Mutating a helical minibinder against a Wolbachia JAB domain-containing protein

The site on this Wolbachia JAB domain-containing protein posed a mixed chemical problem. Its strands displayed aliphatic and aromatic side chains close to charged groups, so a binder had to cover a greasy surface without stranding those charges away from water. The starting design was an 80-residue minibinder that laid its second helix across the strands. All structures here were modelled, and every outcome was a prediction drawn from the modelled interface rather than a measurement.

Target sequence: MRPNRWFQGHESLPDYSEEEKMKIIYFDQKCRLKGEEVFTGTVDKVPFYIREVTRKALIRKATSIIISHNHPEGRLKPSDEDEAVTKDLAKACQTIGIRLLDHIIITSVGYFSFKEQGLL

Starting binder: DEEDIREARKALAEKAKEALKKPARYGGHEIYIALKVYVSNPMFSEFKRAYEEVRDAVQNGSDEDIRELLRRLLREFEEQ

In silico complex, binder last:
């Protein structure tokens, strides 16, 4: 029996819960889904997330990723840590030929896109 | 190319169906992200209007605005 497909599984995108969650979608240059992962915890654990995300992107044969996470407190603007993680992850991805398409912060009142704000 | 676009429409239709079963903002953001992935490649430019509409709705619309949009987009994605 094969595991559930990530794009059709029962897993949801990060929600507005008390717990901060990060979802990562891996895809190829024809936008085919190559995998999804959900991590719990703060994004300020940057070295671990960068290493794991880049490793899994290569294993899954992805050429691109998109990430999203929620802010339980409702803040739409990225923290300093969010900005640092995004910059470092984008640089690491670029070095190994993987595009970070966007980092999207989701709250109950809207979203913030690093790409739309010129920060990627 | 044409087959990739048909598969994308099918995937988007399935995403819209699942999104409509969730609170509107969760479902809206799921569709927003899926569309953002597709429109990142010019071969999927036909989805650009839908992307812009969903982006606008999740940012500026009410929950009902989002649900009405997703129902319309589901019908459109299923027409092919």
């Amino acid at each position: 029996m094969r595991p559930n497909r990530w794009f059709q599984g029962h897993e949801s995108l990060p929600d507005y819960s008390e717990e901060e969650k990060m979802k990562i979608i891996y895809f190829d240059q024809k936008c085919r889904l190559k995998g999804e992962e959900v991590f719990t915890g703060t994004v300020d654990k940057v070295p671990f997330y960068i290493r794991e995300v880049t490793r899994k992107a290569l294993i899954r044969k992805a050429t691109s990723i998109i990430i999203s996470h929620n802010h339980p407190e409702g803040r739409l603007k990225p923290s300093d840590e969010d900005e640092a993680v995004t910059k470092d992850l984008a640089k690491a991805c670029q070095t190994i030929g993987i595009r970070l398409l966007d980092h999207i912060i989701i709250t109950s009142v809207g979203y913030f896109s690093f790409k739309e704000q010129g920060l990627l | 190319d044409e087959e990739d676009i048909r598969e994308a429409r099918k995937a988007l239709a399935e995403k819209a169906k699942e999104a409509l079963k969730k609170p509107a903002r969760y479902g809206g953001h799921e569709i927003y992200i899926a569309l953002k992935v597709y429109v990142s490649n010019p071969m999927f430019s036909e989805f650009k209007r839908a992307y812009e509409e969903v982006r606008d709705a999740v940012q500026n619309g009410s929950d009902e605005d989002i649900r009405e949009l997703l129902r319309r987009l589901l019908r459109e994605f299923e027409e092919q």

Step 1 made Tyr26Ser/Val37Tyr in the binder's helix 2. Tyr26 had rested on target Asp15, and Val37 on target Phe27, Cys31 and Ile66. The pair ranked far worse than the start, and no reliable complex emerged. Tyrosine may have been too bulky for the valine's niche, though the lost ring at 26 could also have mattered.

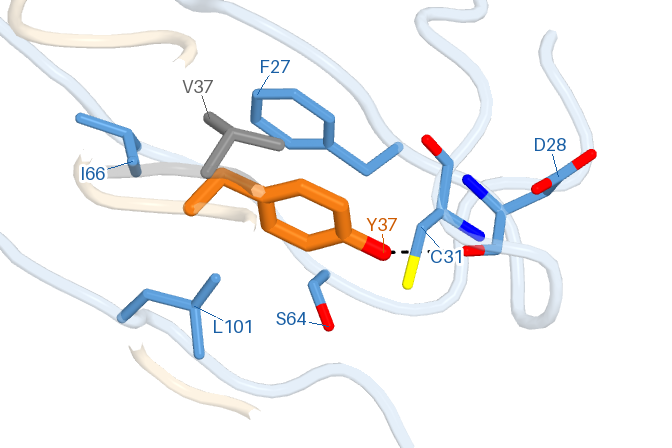
Val37Tyr near target Phe27, Cys31 and Ile66, with the old side chain gray, the new one orange and target residues blue. These views use one predicted model apiece and draw its polar contacts as dashes; the text follows the consensus of the predictions, so the two can differ.

Step 2 tried Arg25Leu/Glu30Met, also in helix 2. Arg25 had lain against target Tyr16, while Glu30 had touched target Leu13 and hydrogen-bonded to its backbone. Computed binding went up, and both mutations were carried forward. Leu25 now met target Val109, and Met30 stayed on Leu13. Added nonpolar contact plausibly outweighed the lost hydrogen bond, but neither mutation was tested alone.

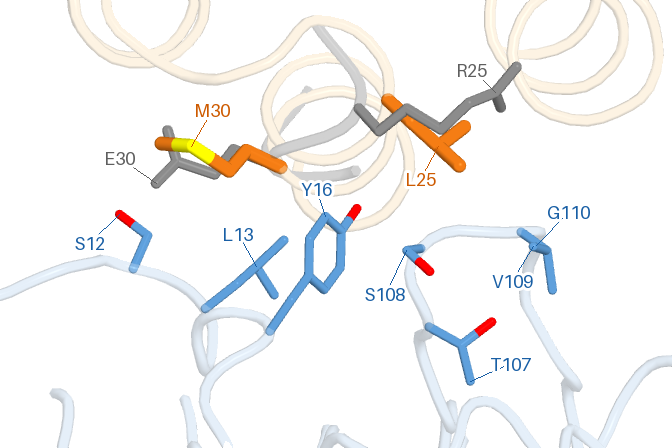
Arg25Leu/Glu30Met with target Leu13, Tyr16 and Val109.

Step 3 introduced Tyr26Ile/Val58Ala. In the best design so far, Tyr26 spanned target Leu13 through Tyr16 with hydrogen bonds at both ends, and Val58 in helix 3 leaned on target Tyr111. Predicted binding was much weaker. Ile26 only grazed target His10 and Leu13, and Ala58 scarcely reached Tyr111, suggesting that the smaller side chains left both patches poorly covered.

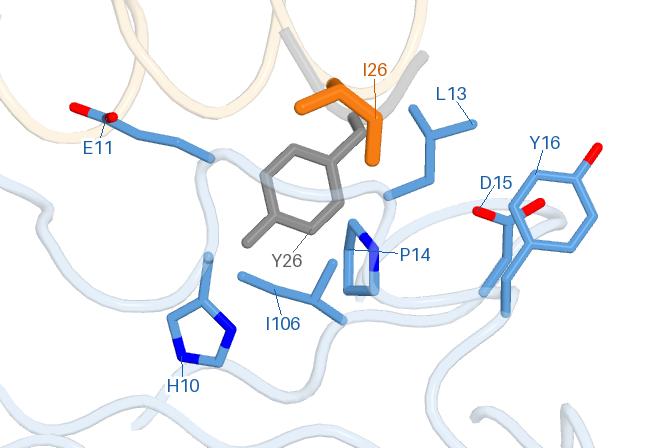
Tyr26Ile beside the target loop from His10 to Tyr16.

In step 4 the mutations were Ser40Gly/Phe44His. Ser40, ending helix 2, had hydrogen-bonded to target Arg99 and touched Leu101; Phe44, in the following loop, had covered target Lys30 and Cys31. This design ranked far worse and could not be placed with confidence. Glycine lacks the hydroxyl and histidine is more polar than phenylalanine, so either could have loosened this end of the interface.

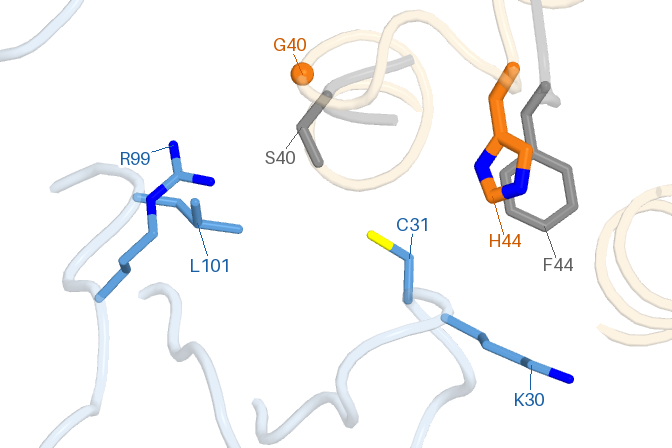
Ser40Gly/Phe44His with target Lys30, Cys31, Arg99 and Leu101.

Step 5 combined Glu18Arg/Tyr32Trp. Glu18 in helix 1 had brushed target Ser12, while Tyr32 in helix 2 had contacted target Ile104 and Tyr111 and hydrogen-bonded to Glu116. Computed binding fell sharply. Arg18 hardly touched target Glu11. Trp32 kept the packing but not the hydrogen bond, and binder Lys36 lost its bond to target Ser113, so the larger ring probably disturbed this polar network.

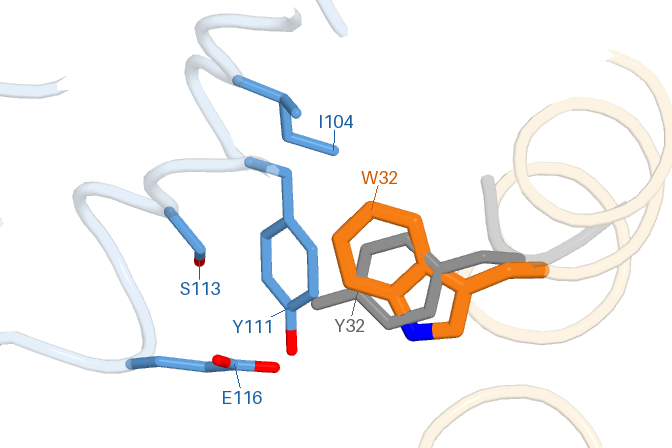
Tyr32Trp among target Ile104, Tyr111, Ser113 and Glu116.

Step 6 tested Asp4Glu/Tyr32Pro, changing the same tyrosine and a helix 1 aspartate that formed salt bridges with target Lys30 and Arg32. The combination was predicted to be very harmful, and the binder's position became uncertain. Proline removes the ring and a backbone hydrogen-bond donor within a helix, making it the likelier cause.

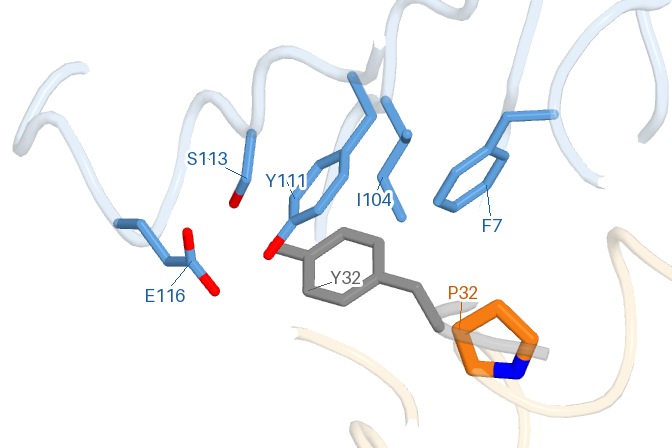
Tyr32Pro facing target Ile104, Tyr111 and Glu116.

Step 7 made Met30Lys/Ile33Leu in the middle of helix 2. Both old residues had touched target Leu13, and Ile33 also reached target Ile66 and Ile104. The variant ranked much worse. The binder shifted, with its Lys30 pairing with target Glu11 and its Leu33 only skimming target His10 and Ile104. The new salt bridge apparently could not make up for poorer hydrophobic fit.

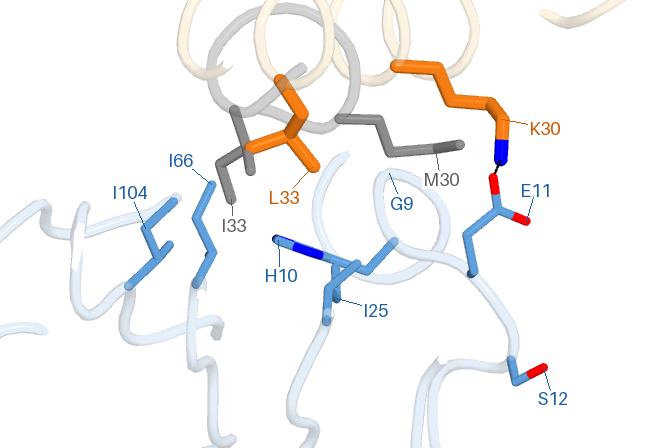
Met30Lys/Ile33Leu with target His10, Glu11, Ile66 and Ile104.

Step 8 brought in Lys36Tyr/Arg55Ile. Lys36 in helix 2 had formed salt bridges with target Asp102 and Glu116 and a hydrogen bond to Ser113; Arg55 in helix 3 had only grazed target Tyr111 and Glu116. Predicted binding was far weaker, with no dependable docking. Removing the positive charge between two carboxylates seemed the most plausible reason.

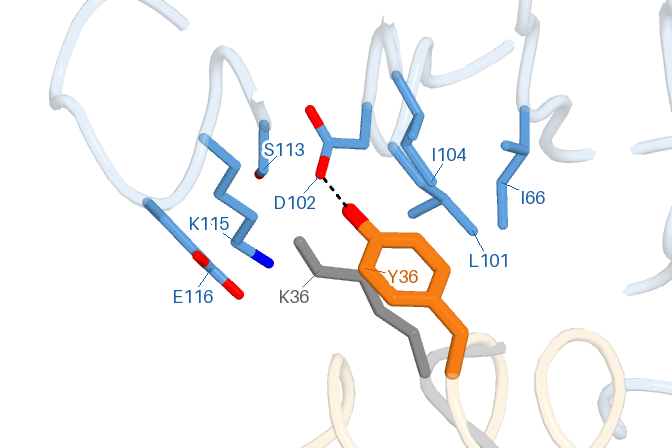
Lys36Tyr near target Asp102, Ser113 and Glu116.

Step 9 tried Tyr26Arg/Val37Ile. Tyr26 had lain along target Leu13 through Tyr16, and Val37 against target Phe27, Cys31 and Ile66. The pair ranked better and became part of the best design so far. Arg26 contacted target Leu13 and Asp15, while Ile37 kept the valine's partners and added target Ile25. An extra carbon may have filled the hollow more fully, and a cation may have suited Asp15; their shares could not be separated.

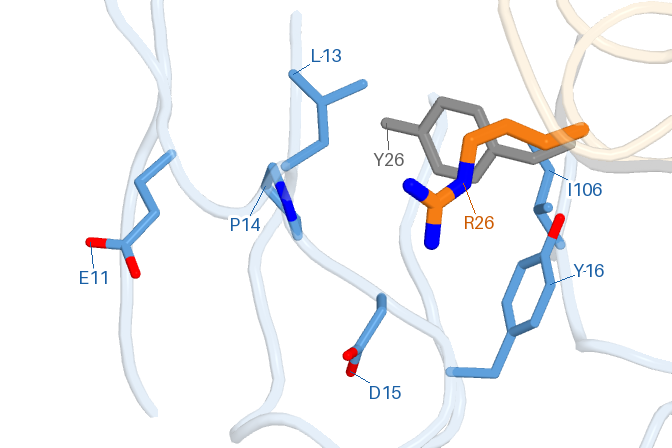
Tyr26Arg beside target Leu13, Asp15 and Tyr16.

Step 10 applied Arg26Pro/Ile33Asp. Arg26 had touched target Leu13 and Asp15, and Ile33 had sat on target Ile104. Computed binding dropped steeply, leaving no trustworthy arrangement of the two chains. Burying a carboxylate against nonpolar strands was probably costly, and proline may also have distorted the helix.

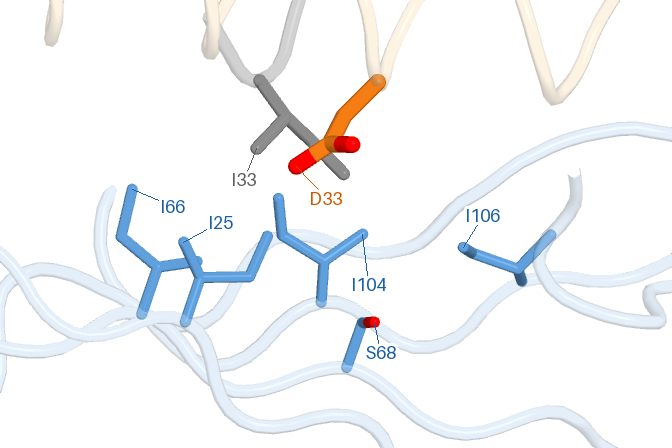
Ile33Asp over target Ile25, Ile66, Ile104 and Ile106.

In step 11, Lys36Ile/Tyr51Phe altered two partners of target Glu116: the lysine that also bridged to target Asp102, and a helix 3 tyrosine that supplied a hydrogen bond. The design ranked far worse, and its placement was unreliable. Neither new side chain can hydrogen-bond, which likely left the acidic patch unsatisfied.

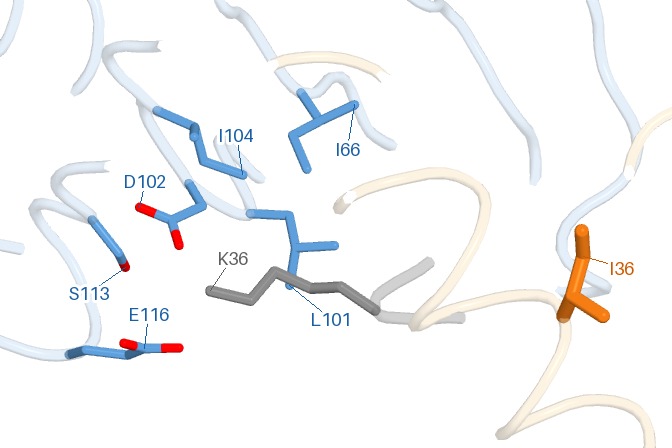
Lys36Ile laid onto the earlier design's pose, near target Asp102, Ser113 and Glu116.

Step 12 made Glu7Gln/Ile37Phe. Glu7 in helix 1 had scarcely met target Arg2, whereas Ile37 had nestled among target Ile25, Phe27, Cys31 and Ile66. These mutations were predicted to be strongly harmful and gave no convincing complex. As with tyrosine earlier, a ring at 37 was probably too large.

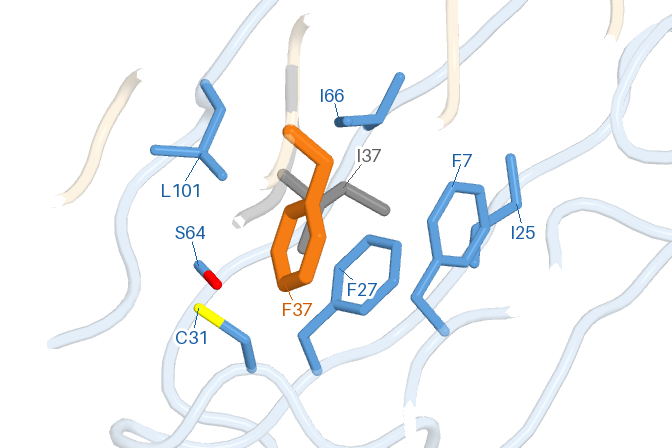
Ile37Phe among target Ile25, Phe27, Cys31 and Ile66.

Step 13 tested Glu7Ala/Asn41Gln, changing the same peripheral glutamate and a loop asparagine that hydrogen-bonded to the backbone of target Gln29. Predicted binding weakened greatly, and no clear binding mode remained. The longer glutamine may have misplaced the amide, although the contacts did not explain so large a loss.

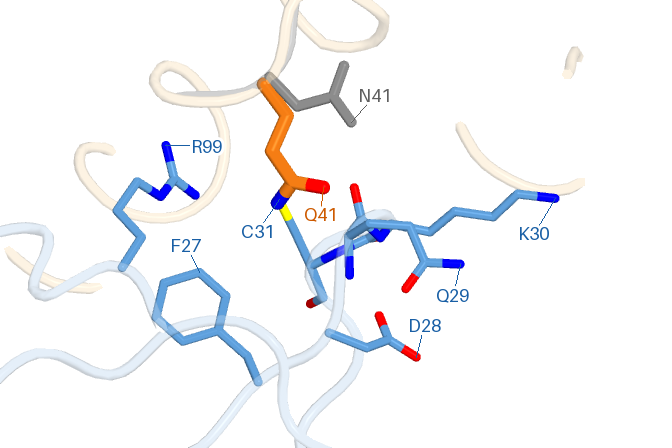
Asn41Gln laid onto the earlier design's pose, beside target Gln29, Lys30 and Cys31.

Step 14 introduced Ala11Met/Met30Ile in helices 1 and 2. Neither old residue had a lasting target contact in the best design so far. Computed binding was essentially unchanged, and the pair was not kept. Met11 still had no steady partner, while Ile30 touched target Ser12 and Leu13. Those added loop contacts seemed to bring little net benefit.

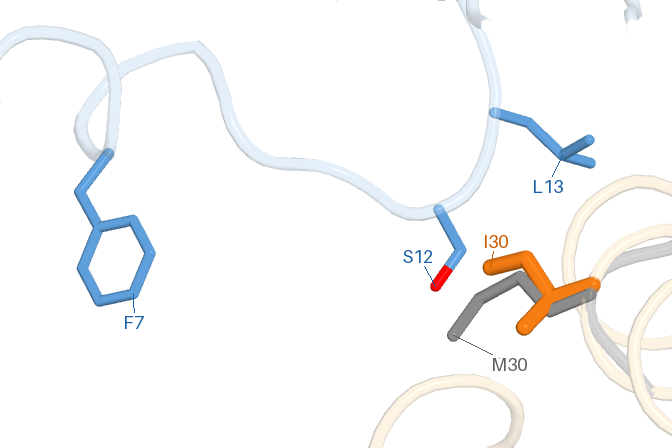
Met30Ile with target Phe7, Ser12 and Leu13.

Step 15 combined Phe44Arg/Tyr51Arg. Phe44 had covered target Lys30 and Cys31, and Tyr51 had bonded to target Glu116. The result ranked much worse, with no well-defined complex. Arginine at 44 may have been repelled by target Lys30, and losing two aromatic rings could have unsettled the binder's own packing.

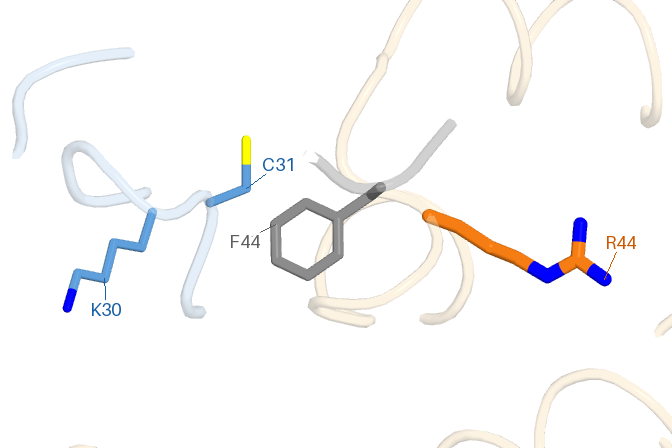
Phe44Arg next to target Lys30 and Cys31.

Step 16 tried Lys36Tyr/Ser40Gln. Lys36 had engaged target Asp102, Ser113 and Glu116, and Ser40 target Arg99 and Leu101. Computed binding went down heavily. The binder sat in a different pose, with Tyr36 on target Lys23, Ile25 and Ser68, and Gln40 by target Tyr16 and Ile106. This suggested that the original polar contacts had helped fix the position of helix 2.

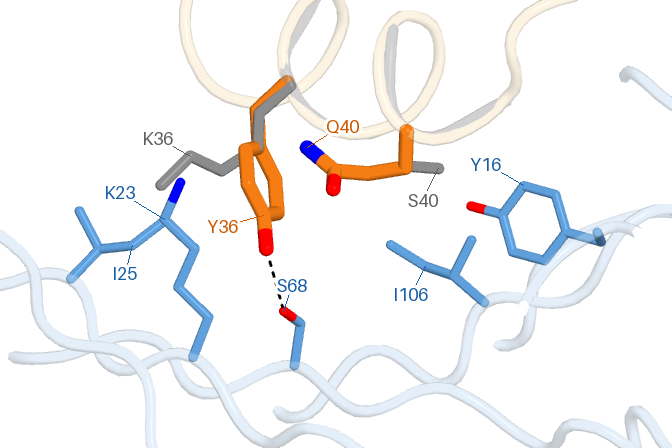
Lys36Tyr/Ser40Gln with the old binder laid onto the new pose, near target Tyr16, Lys23, Ile25, Ser68 and Ile106.

Step 17 made Tyr32Phe/Phe44Asp. Tyr32 had touched target Tyr111 and bonded to Glu116, while Phe44 had rested on target Lys30 and Cys31. Predicted binding was far weaker. Phe32 kept only Tyr111, Asp44 found no stable partner, and the shifted binder lost its hydrogen bonds to target Arg99 and Gln29. Both the missing hydroxyl and the missing loop ring could have contributed.

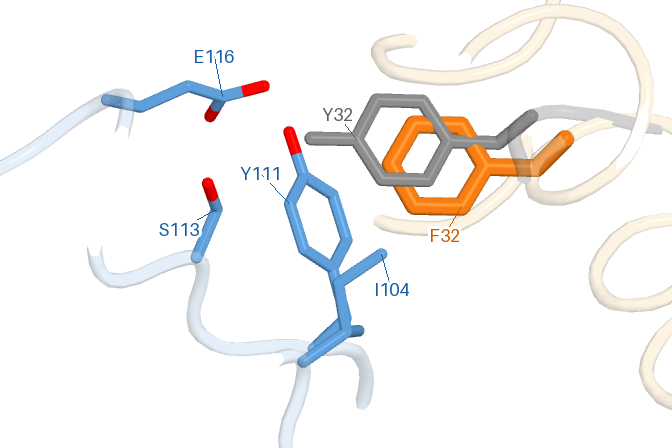
Tyr32Phe with target Ile104, Tyr111 and Glu116.

Step 18 applied Lys15Gly/Met30Glu in helices 1 and 2, where neither old residue held a steady target contact. The design ranked better, and both mutations were kept. Glu30 regained its hydrogen bond to the backbone of target Leu13 and touched target Phe7, while Gly15 lightly met target Trp6. Binder Ala11 and Glu18 gained contacts with target Asn4 and Gln8, and binder Asp4 recovered its salt bridge to target Arg32, though Ile37 lost target Ile25. Removing the lysine may have let the target's N-terminal loop settle against helix 1, with Glu30 helping to hold it.

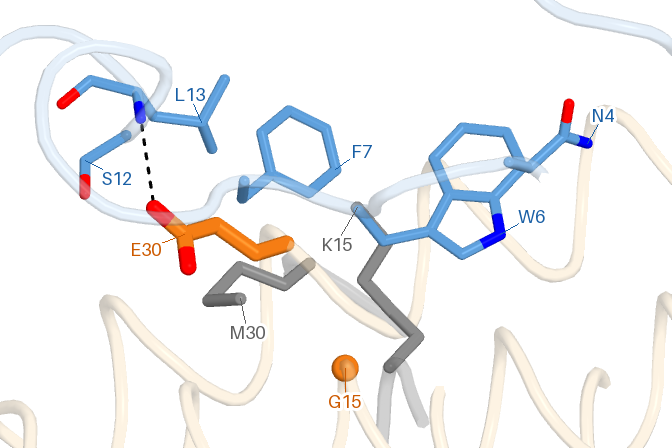
Lys15Gly/Met30Glu with target Asn4, Trp6, Phe7 and Leu13.

That design was the best overall and ranked far better than the start, with a confidently predicted interface. It carried Lys15Gly/Arg25Leu/Tyr26Arg/Val37Ile, position 30 having returned to glutamate.

Final binder: DEEDIREARKALAEGAKEALKKPALRGGHEIYIALKIYVSNPMFSEFKRAYEEVRDAVQNGSDEDIRELLRRLLREFEEQ

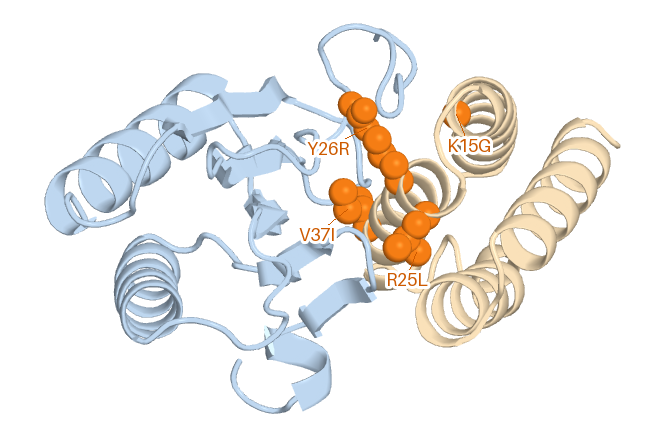
The final complex, with the target pale blue, the binder pale orange and side chains that differ from the start as orange spheres.

Because mutations came in pairs, preferences at single positions remained inferences. The predictions favored a central helix with branched aliphatic side chains, Ile33 and Ile37, over target Phe27, Ile66 and Ile104. Beside these they favored a positive Lys36 between target Asp102 and Glu116, with the hydroxyls of Tyr32 and Tyr51 also serving Glu116. At one end, the binder's short polar Ser40 and Asn41 bonded to target Arg99 and Gln29, and aromatic Phe44 covered target Cys31. At the other, nonpolar Leu25 met target Val109, Arg26 paired with target Asp15, Glu30 bonded to the backbone of target Leu13, and Gly15 appeared to leave room for target Trp6. Position 30 also tolerated methionine or isoleucine.

The predictions disfavored designs with an aromatic ring at binder position 37, a charge at 33, an uncharged residue at 36, proline in helix 2, a polar replacement at 44, or the loss of either tyrosine that bonded to target Glu116.